Scientist: The target is a DUF1849 family protein from Frigidibacter, possibly just one domain of it.

Its sequence is: MARKWTASRTTLTAAVAGLMLCGPAAAATFTPPQGCTPSMTVQMRGCLVAHYFTCEGDAPGDQWDTLYDADGPFFSAKVDSEFQWIESWEFSPPQRTVLEEPSRDAASFSGLLETGEDTYDFSTLSEDGYRRSYVGVDRLTGESAVIDGIELEVTEFEIEEKTDTGEVVARRWGNQYVHRDWRLFFSGRETFENPEGRLPTDNTPVDFIFPGEPGYLSTVPLFGCDELMSQTAPALEMDHG

The starting design, a 68-residue minibinder, is: PMTLRERADEIAEEHPEVAEYIEPARESDDPEEIIEALRRGAASYPGELPAELRDLFRRALEVVEALE

The two are predicted to dock like this:
């Protein structure tokens, strides 16, 4: 299964540019929620940085991340050991979304690793009652990559997002990366499409940063921050919880 | 203890392919100027940045954030 999706926020990036001029200053260092312990910061292409953490009381294998762009944190999500989208938060405006169980075809990281392919068909439910359905496939290509010394396996994927009436509101496809032992997906070169258009993105990891290393927990994205392209491009995040 | 500028000099020698792109960072002792130079150089450079340069970038950011 692909990384987290934020399709609706992506389409509103132009409006957010005005908010950047009026927004509060973001904290320089990420502080995880109480009861949580951070373990990794990932600088990505596309002017994004992610902080990974685990929390007391979560099921074994559950992992959180929080995404920052130039304006601050905009998305946080928890996945389980099968990379199901258990819970997510958008921040502007605040919106919580959870996985609706049972899934028609649950995401299976184990299935992907065992057979090289995982199809999925699941729905999420926002706290204001909107349901979204996601239908897609992840496939190991058989290629490997080493990024910042981290060995990853290359995937191809495609996913459709649909409303509860069956209307396709977005599609995304491309390549991503998985880390077999961490049981995580990382973004790659992808294409987002909705009725308004089609947008290529590249949020490939650049640095994997661990405790004690420079940049650990920094909230400032460093790579892919070409000012004109970042400010005027639609938000590239397809993830919505 | 090596300054950000001195480290940038070393990196330019070790990685001649990036030297032209980080020249402004090698001409400043101001961490904020160094970060902006590195940001512009990283945006302009057509290939993959060497790991040492990415580390310098992160160190410069830490220095600037400590001054705030």
């Amino acid at each position: 299964m692909a990384r987290k999706w934020t399709a609706s926020r992506t389409t509103l990036t132009a409006a957010v540019a005005g908010l950047m001029l009026c927004g509060p200053a973001a904290a320089a260092t990420f502080t995880p929620p109480q009861g949580c312990t951070p373990s990794m910061t990932v600088q990505m292409r596309g002017c994004l940085v992610a902080h990974y953490f685990t929390c007391e009381g979560d099921a074994p294998g559950d992992q959180w991340d929080t995404l920052y762009d130039a304006d601050g944190p905009f998305f946080s999500a928890k996945v389980d050991s099968e990379f199901q989208w258990i819970e997510s938060w958008e921040f502007s405006p605040p919106q919580r979304t959870v996985l609706e169980e049972p899934s028609r075809d649950a995401a299976s990281f184990s299935g992907l690793l065992e057979t090289g392919e995982d199809t999925y068909d699941f729905s999420t439910l926002s706290e204001d009652g909107y349901r979204r359905s996601y239908v897609g496939v992840d496939r190991l290509t058989g290629e490997s990559a080493v990024i910042d010394g981290i060995e990853l396996e290359v995937t191809e994927f495609e996913i459709e997002e649909k409303t509860d009436t069956g209307e396709v509101v977005a599609r995304r496809w491309g390549n991503q990366y998985v880390h077999r032992d961490w049981r995580l997906f990382f973004s790659g070169r992808e294409t987002f499409e909705n009725p308004e258009g089609r947008l290529p993105t590249d949020n490939t990891p650049v640095d994997f940063i661990f405790p004690g290393e420079p940049g650990y927990l920094s909230t400032v994205p460093l790579f892919g921050c070409d000012e004109l392209m970042s400010q005027t491009a639609p938000a590239l995040e397809m993830d919505h919880g | 203890p090596m300054t950000l500028r001195e480290r940038a000099d070393e990196i330019a020698e070790e990685h001649p392919e990036v030297a032209e792109y980080i020249e402004p960072a090698r001409e400043s002792d101001d961490p904020e100027e160094i970060i902006e130079a590195l940001r512009r150089g990283a945006a302009s450079y057509p290939g993959e940045l060497p790991a040492e340069l990415r580390d310098l970038f992160r160190r410069a950011l830490e220095v600037v954030e400590a001054l705030e």

Where is the site?

Colleague: Mostly on the target's loops, including Pro214, Val220, Leu222 and Phe223, with Asp207 and Ile209 on a strand. The binder faces it mainly with its fourth helix. All structures and effects on binding here are computed, not measured.

Scientist: The first trial is Arg59Leu, in that helix. Does it bind more poorly than the start?

Colleague: Yes, far more poorly, the predictions say. The binder's Arg59 rests against the target's Pro214, and with leucine the complex has no reliable modelled arrangement. Arginine's reach or charge may matter, though that contact hardly explains so large a loss.

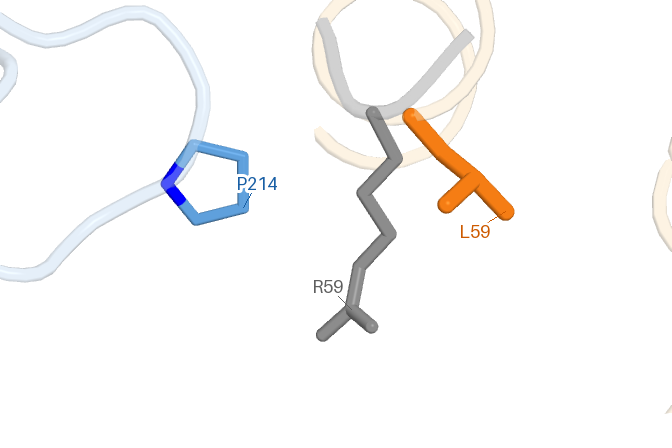
Arg59Leu beside the target's Pro214, with the old side chain gray, the new one orange and target residues blue. These views use one predicted model apiece and draw its polar contacts as dashes; the discussion ignores those that don't recur across predictions.

Scientist: After Glu65Val, near the end of the same helix, does binding go down?

Colleague: Yes, predicted binding falls far below the start. The binder's Glu65 lies against the target's Ala28, while the valine variant cannot be placed with confidence. That contact leaves the cause unclear.

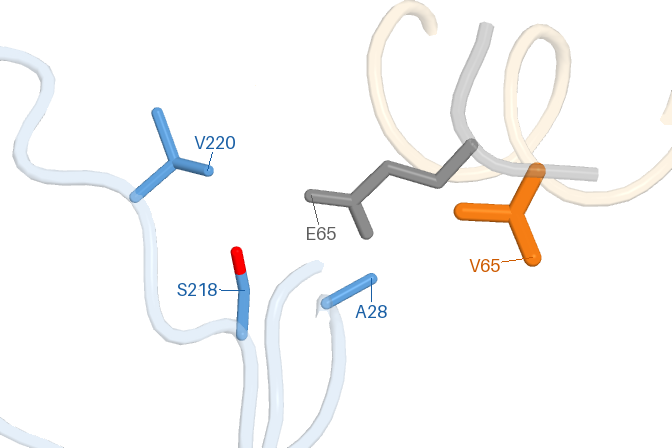
Glu65Val laid onto the earlier design's pose, with the target's Ala28, Ser218 and Val220.

Scientist: How would you sort Arg54Tyr, earlier in that helix: stronger, weaker or unchanged?

Colleague: Predicted to be much weaker than the start. The binder's Arg54 forms salt bridges with the target's Asp148 and Asp207 and leans on Phe223. Tyrosine gives no dependable pose, plausibly because a neutral ring cannot replace a positive charge paired with those carboxylates.

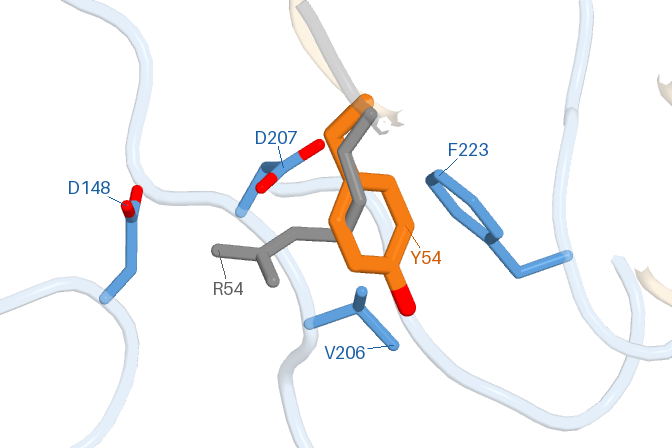
Arg54Tyr laid onto the earlier design's pose, with the target's Asp148, Val206, Asp207 and Phe223.

Scientist: Is the effect of Ile35Phe, in the third helix, positive, negative or null?

Colleague: Strongly positive for predicted affinity, so it is carried forward as the best design so far. The binder's Ile35 has no consistent contact with the target, whereas Phe35 reaches the target's Leu222. The larger ring probably buries more of that hydrophobic side chain. The gain comes even though the binder's Arg39 loses its hydrogen bond to the target's Pro221 backbone.

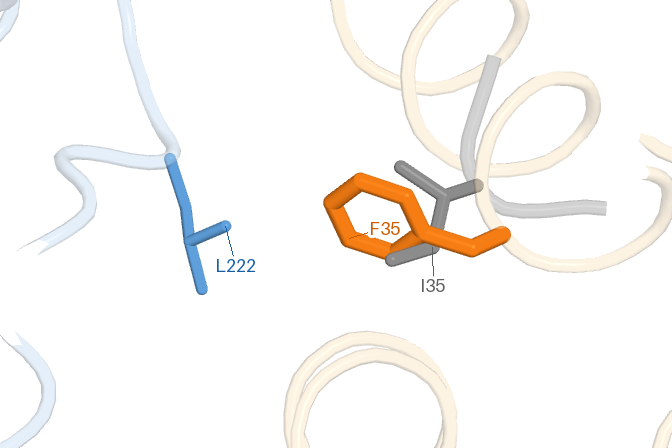
Ile35Phe with the target's Leu222.

Scientist: If Arg58Asn, back in the fourth helix, were the only difference from that design, would binding stay the same?

Colleague: No, it is expected to drop sharply. The binder's Arg58 lies across the target's Asp207, Ile209, Pro214 and Gly215, making a salt bridge with Asp207 and a hydrogen bond to the Pro214 backbone. Asparagine yields no convincing complex. It can donate hydrogen bonds, but is uncharged and probably too short.

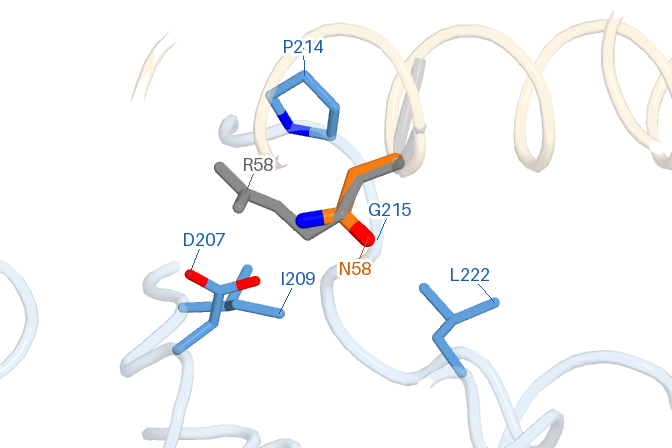
Arg58Asn laid onto the earlier design's pose, with the target's Asp207, Ile209, Pro214, Gly215 and Leu222.

Scientist: Is Glu62Trp, one turn along, a poorer binder than the best design so far?

Colleague: Yes, it is modelled as poorer. The binder's Glu62 sits against the target's Pro214, but tryptophan keeps no lasting contact. Aromatic rings often stack well on proline, so perhaps this one is too bulky or badly angled.

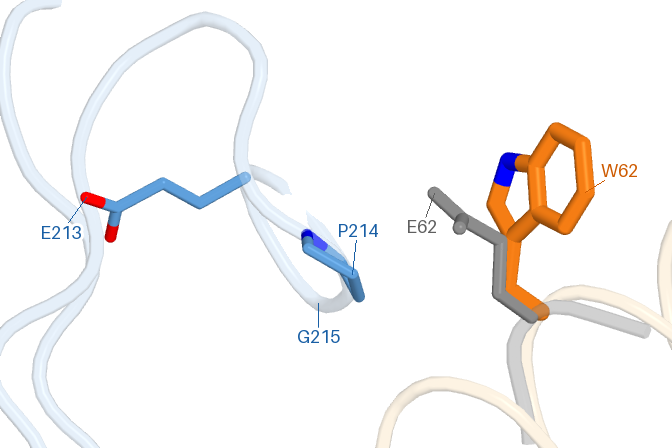
Glu62Trp with the target's Glu213, Pro214 and Gly215.

Scientist: Does Arg58Gln bind more poorly than the Ile35Phe design?

Colleague: Yes, by a wide predicted margin. Glutamine is longer than asparagine, yet the binder's placement is again uncertain. It cannot reproduce arginine's salt bridge to the target's Asp207, which suggests that polarity and a little more length are insufficient.

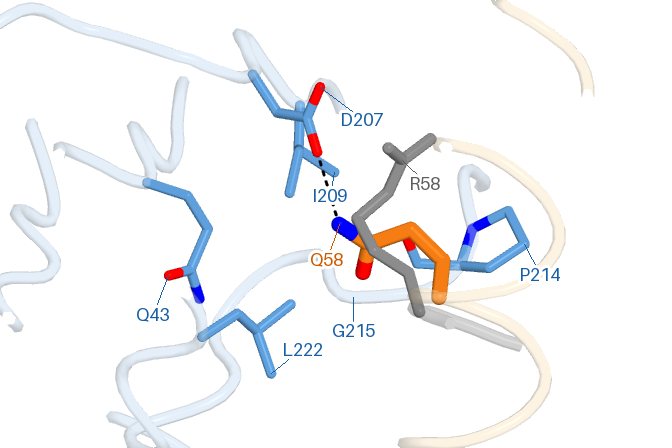
Arg58Gln with the target's Gln43, Asp207, Ile209, Pro214, Gly215 and Leu222.

Scientist: With Glu62Lys, does binding go down?

Colleague: Yes, computed binding falls steeply from the best design so far. Glutamate's contact with the target's Pro214 gives way to an unsettled complex. Since tryptophan also loses, the position may prefer glutamate's shape or charge, although no salt bridge accounts for that.

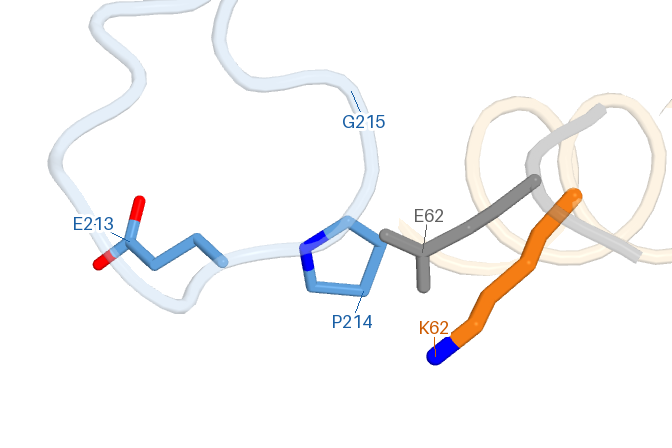
Glu62Lys with the target's Glu213, Pro214 and Gly215.

Scientist: Where does Arg58Ala belong: stronger, weaker or unchanged?

Colleague: Far weaker than the best design so far, as modelled. A methyl group offers neither arginine's charge for the target's Asp207 nor its hydrogen bond to Pro214, and no trustworthy pose emerges. Together with asparagine and glutamine, it suggests a need for a long, positive side chain.

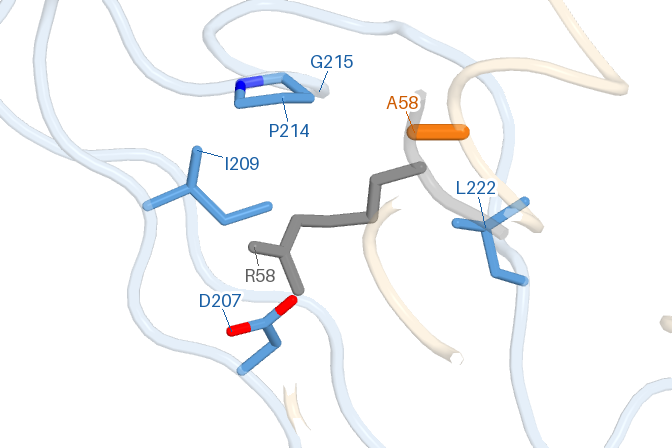
Arg58Ala with the target's Asp207, Ile209, Pro214, Gly215 and Leu222.

Scientist: With Phe35 now present, is the effect of Arg54Tyr positive, negative or null?

Colleague: Strongly negative in the predictions. Without the arginine that pairs with the target's Asp148 and Asp207, the binder again finds no clear placement. The added hydrophobic packing apparently cannot compensate.

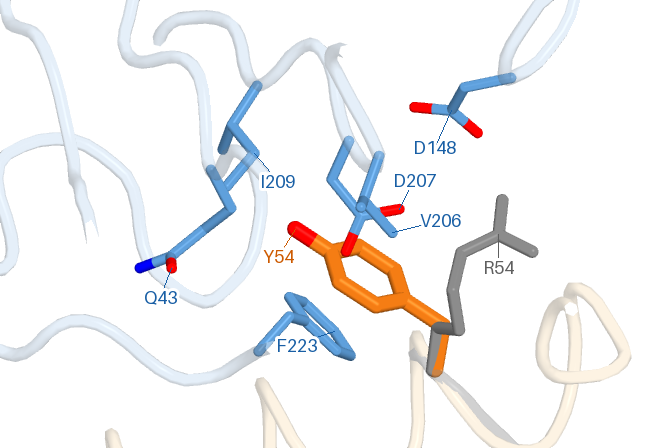
Arg54Tyr laid onto the earlier design's pose, with the target's Gln43, Asp148, Val206, Asp207, Ile209 and Phe223.

Scientist: If Glu65Arg were the only substitution in the best design so far, would binding stay the same?

Colleague: No, it is predicted to decrease. Glutamate and arginine both touch the target's Ala28, so the contacts do not explain it. The reversed charge may be unfavorable here.

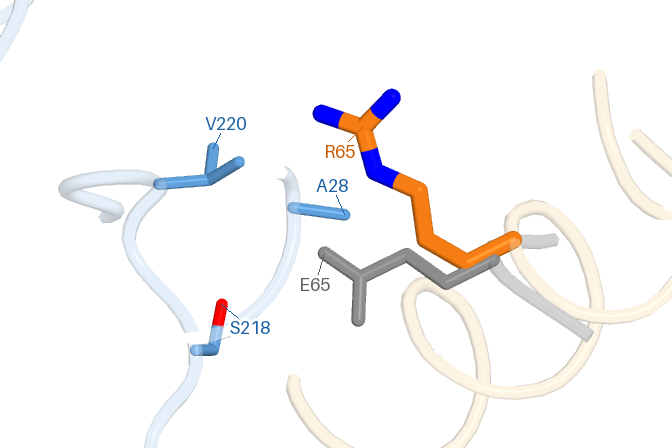
Glu65Arg with the target's Ala28, Ser218 and Val220.

Scientist: Is Leu61Lys, also in the fourth helix, a poorer binder than the best design so far?

Colleague: Yes, it is expected to be far poorer. The binder's Leu61 nestles against the target's Val220, and the lysine variant has no well-defined pose. Putting a charge against that nonpolar side chain probably costs hydration with little in return.

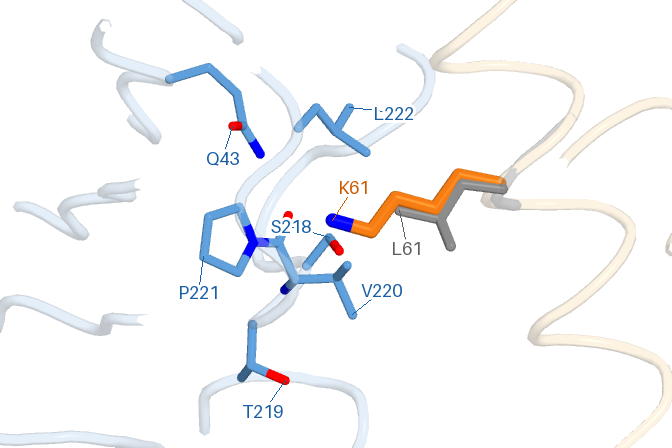
Leu61Lys laid onto the earlier design's pose, with the target's Gln43, Ser218, Thr219, Val220, Pro221 and Leu222.

Scientist: Does Phe57Ala, a turn earlier, bind more poorly than the Ile35Phe design?

Colleague: Yes, the predicted loss is large. The binder's Phe57 covers the target's Leu222 and Phe223, whereas the alanine variant cannot be reliably positioned. Removing the ring likely leaves a gap over that hydrophobic patch.

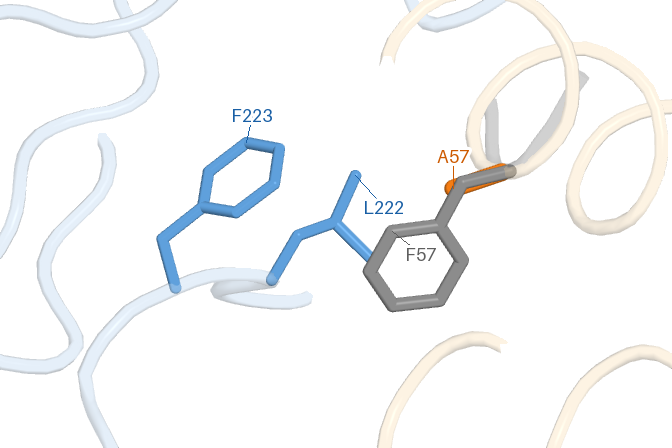
Phe57Ala with the target's Leu222 and Phe223.

Scientist: After Glu65Ile, does binding go down?

Colleague: No, predicted binding stays about level, and the best design so far keeps glutamate. Isoleucine preserves the contact with the target's Ala28, so a negative charge seems dispensable. The similar valine fares much worse, but its trial lacks Phe35, so the two are not directly comparable.

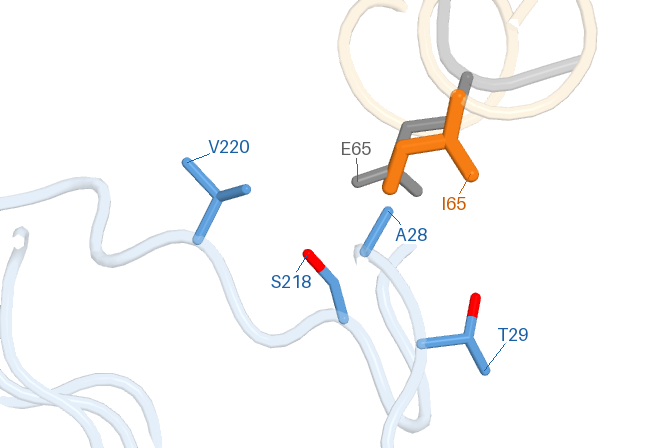
Glu65Ile with the target's Ala28, Thr29, Ser218 and Val220.

Scientist: How would you sort Asp55Glu, in the fourth helix: stronger, weaker or unchanged?

Colleague: Predicted to be stronger than the best design so far, so it is kept. Both side chains only graze the target's Pro214, but the binder's Arg58 now also meets the target's Leu222. Glutamate keeps the charge and generally suits helices better than aspartate, so the benefit may be indirect, through a steadier helix.

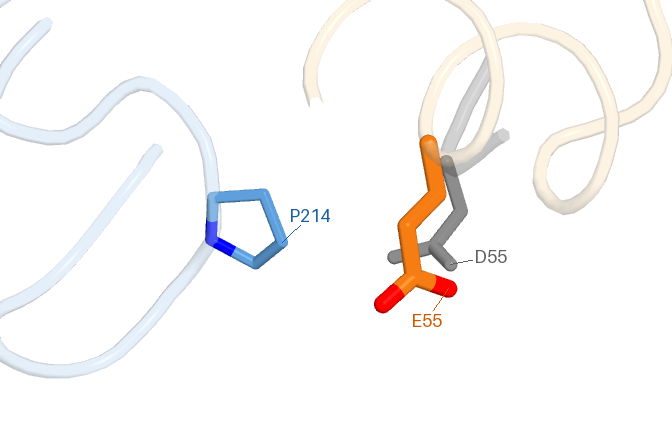
Asp55Glu with the target's Pro214.

Scientist: Which design is best overall?

Colleague: Ile35Phe/Asp55Glu, with a confidently modelled interface and predicted binding far above the start.

Its sequence is: PMTLRERADEIAEEHPEVAEYIEPARESDDPEEIFEALRRGAASYPGELPAELRELFRRALEVVEALE

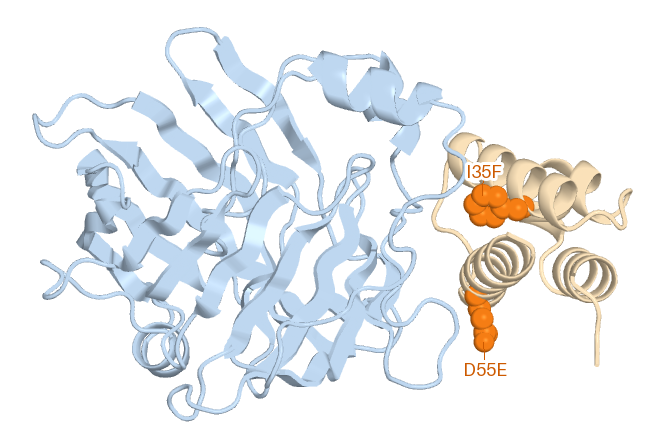
The whole final complex, with the target pale blue, the binder pale orange and the Ile35Phe/Asp55Glu side chains as orange spheres.

Scientist: What does this target want from a binder?

Colleague: The predictions favor charge pairing beside hydrophobic packing. The binder's Arg54 pairs with the target's Asp148 and Asp207, and its Arg58 with Asp207 and the Pro214 backbone. Large nonpolar side chains, the binder's Phe35, Phe57 and Leu61, cover the target's Val220, Leu222 and Phe223. The binder's Leu49 also touches that patch and its Arg39 forms a salt bridge with the target's Asp226, though no trial varies either.

Elsewhere on the binder, the predictions favor glutamate at 55 and at 62, where it ends up hydrogen-bonded to the target's Gly215 backbone, and arginine over leucine at 59. Position 65 accepts glutamate or isoleucine, but disfavors arginine and, at least in the starting design, valine. The main things to avoid are neutral replacements for Arg54 or Arg58, a tiny side chain at 57, lysine at 61, and lysine or tryptophan at 62.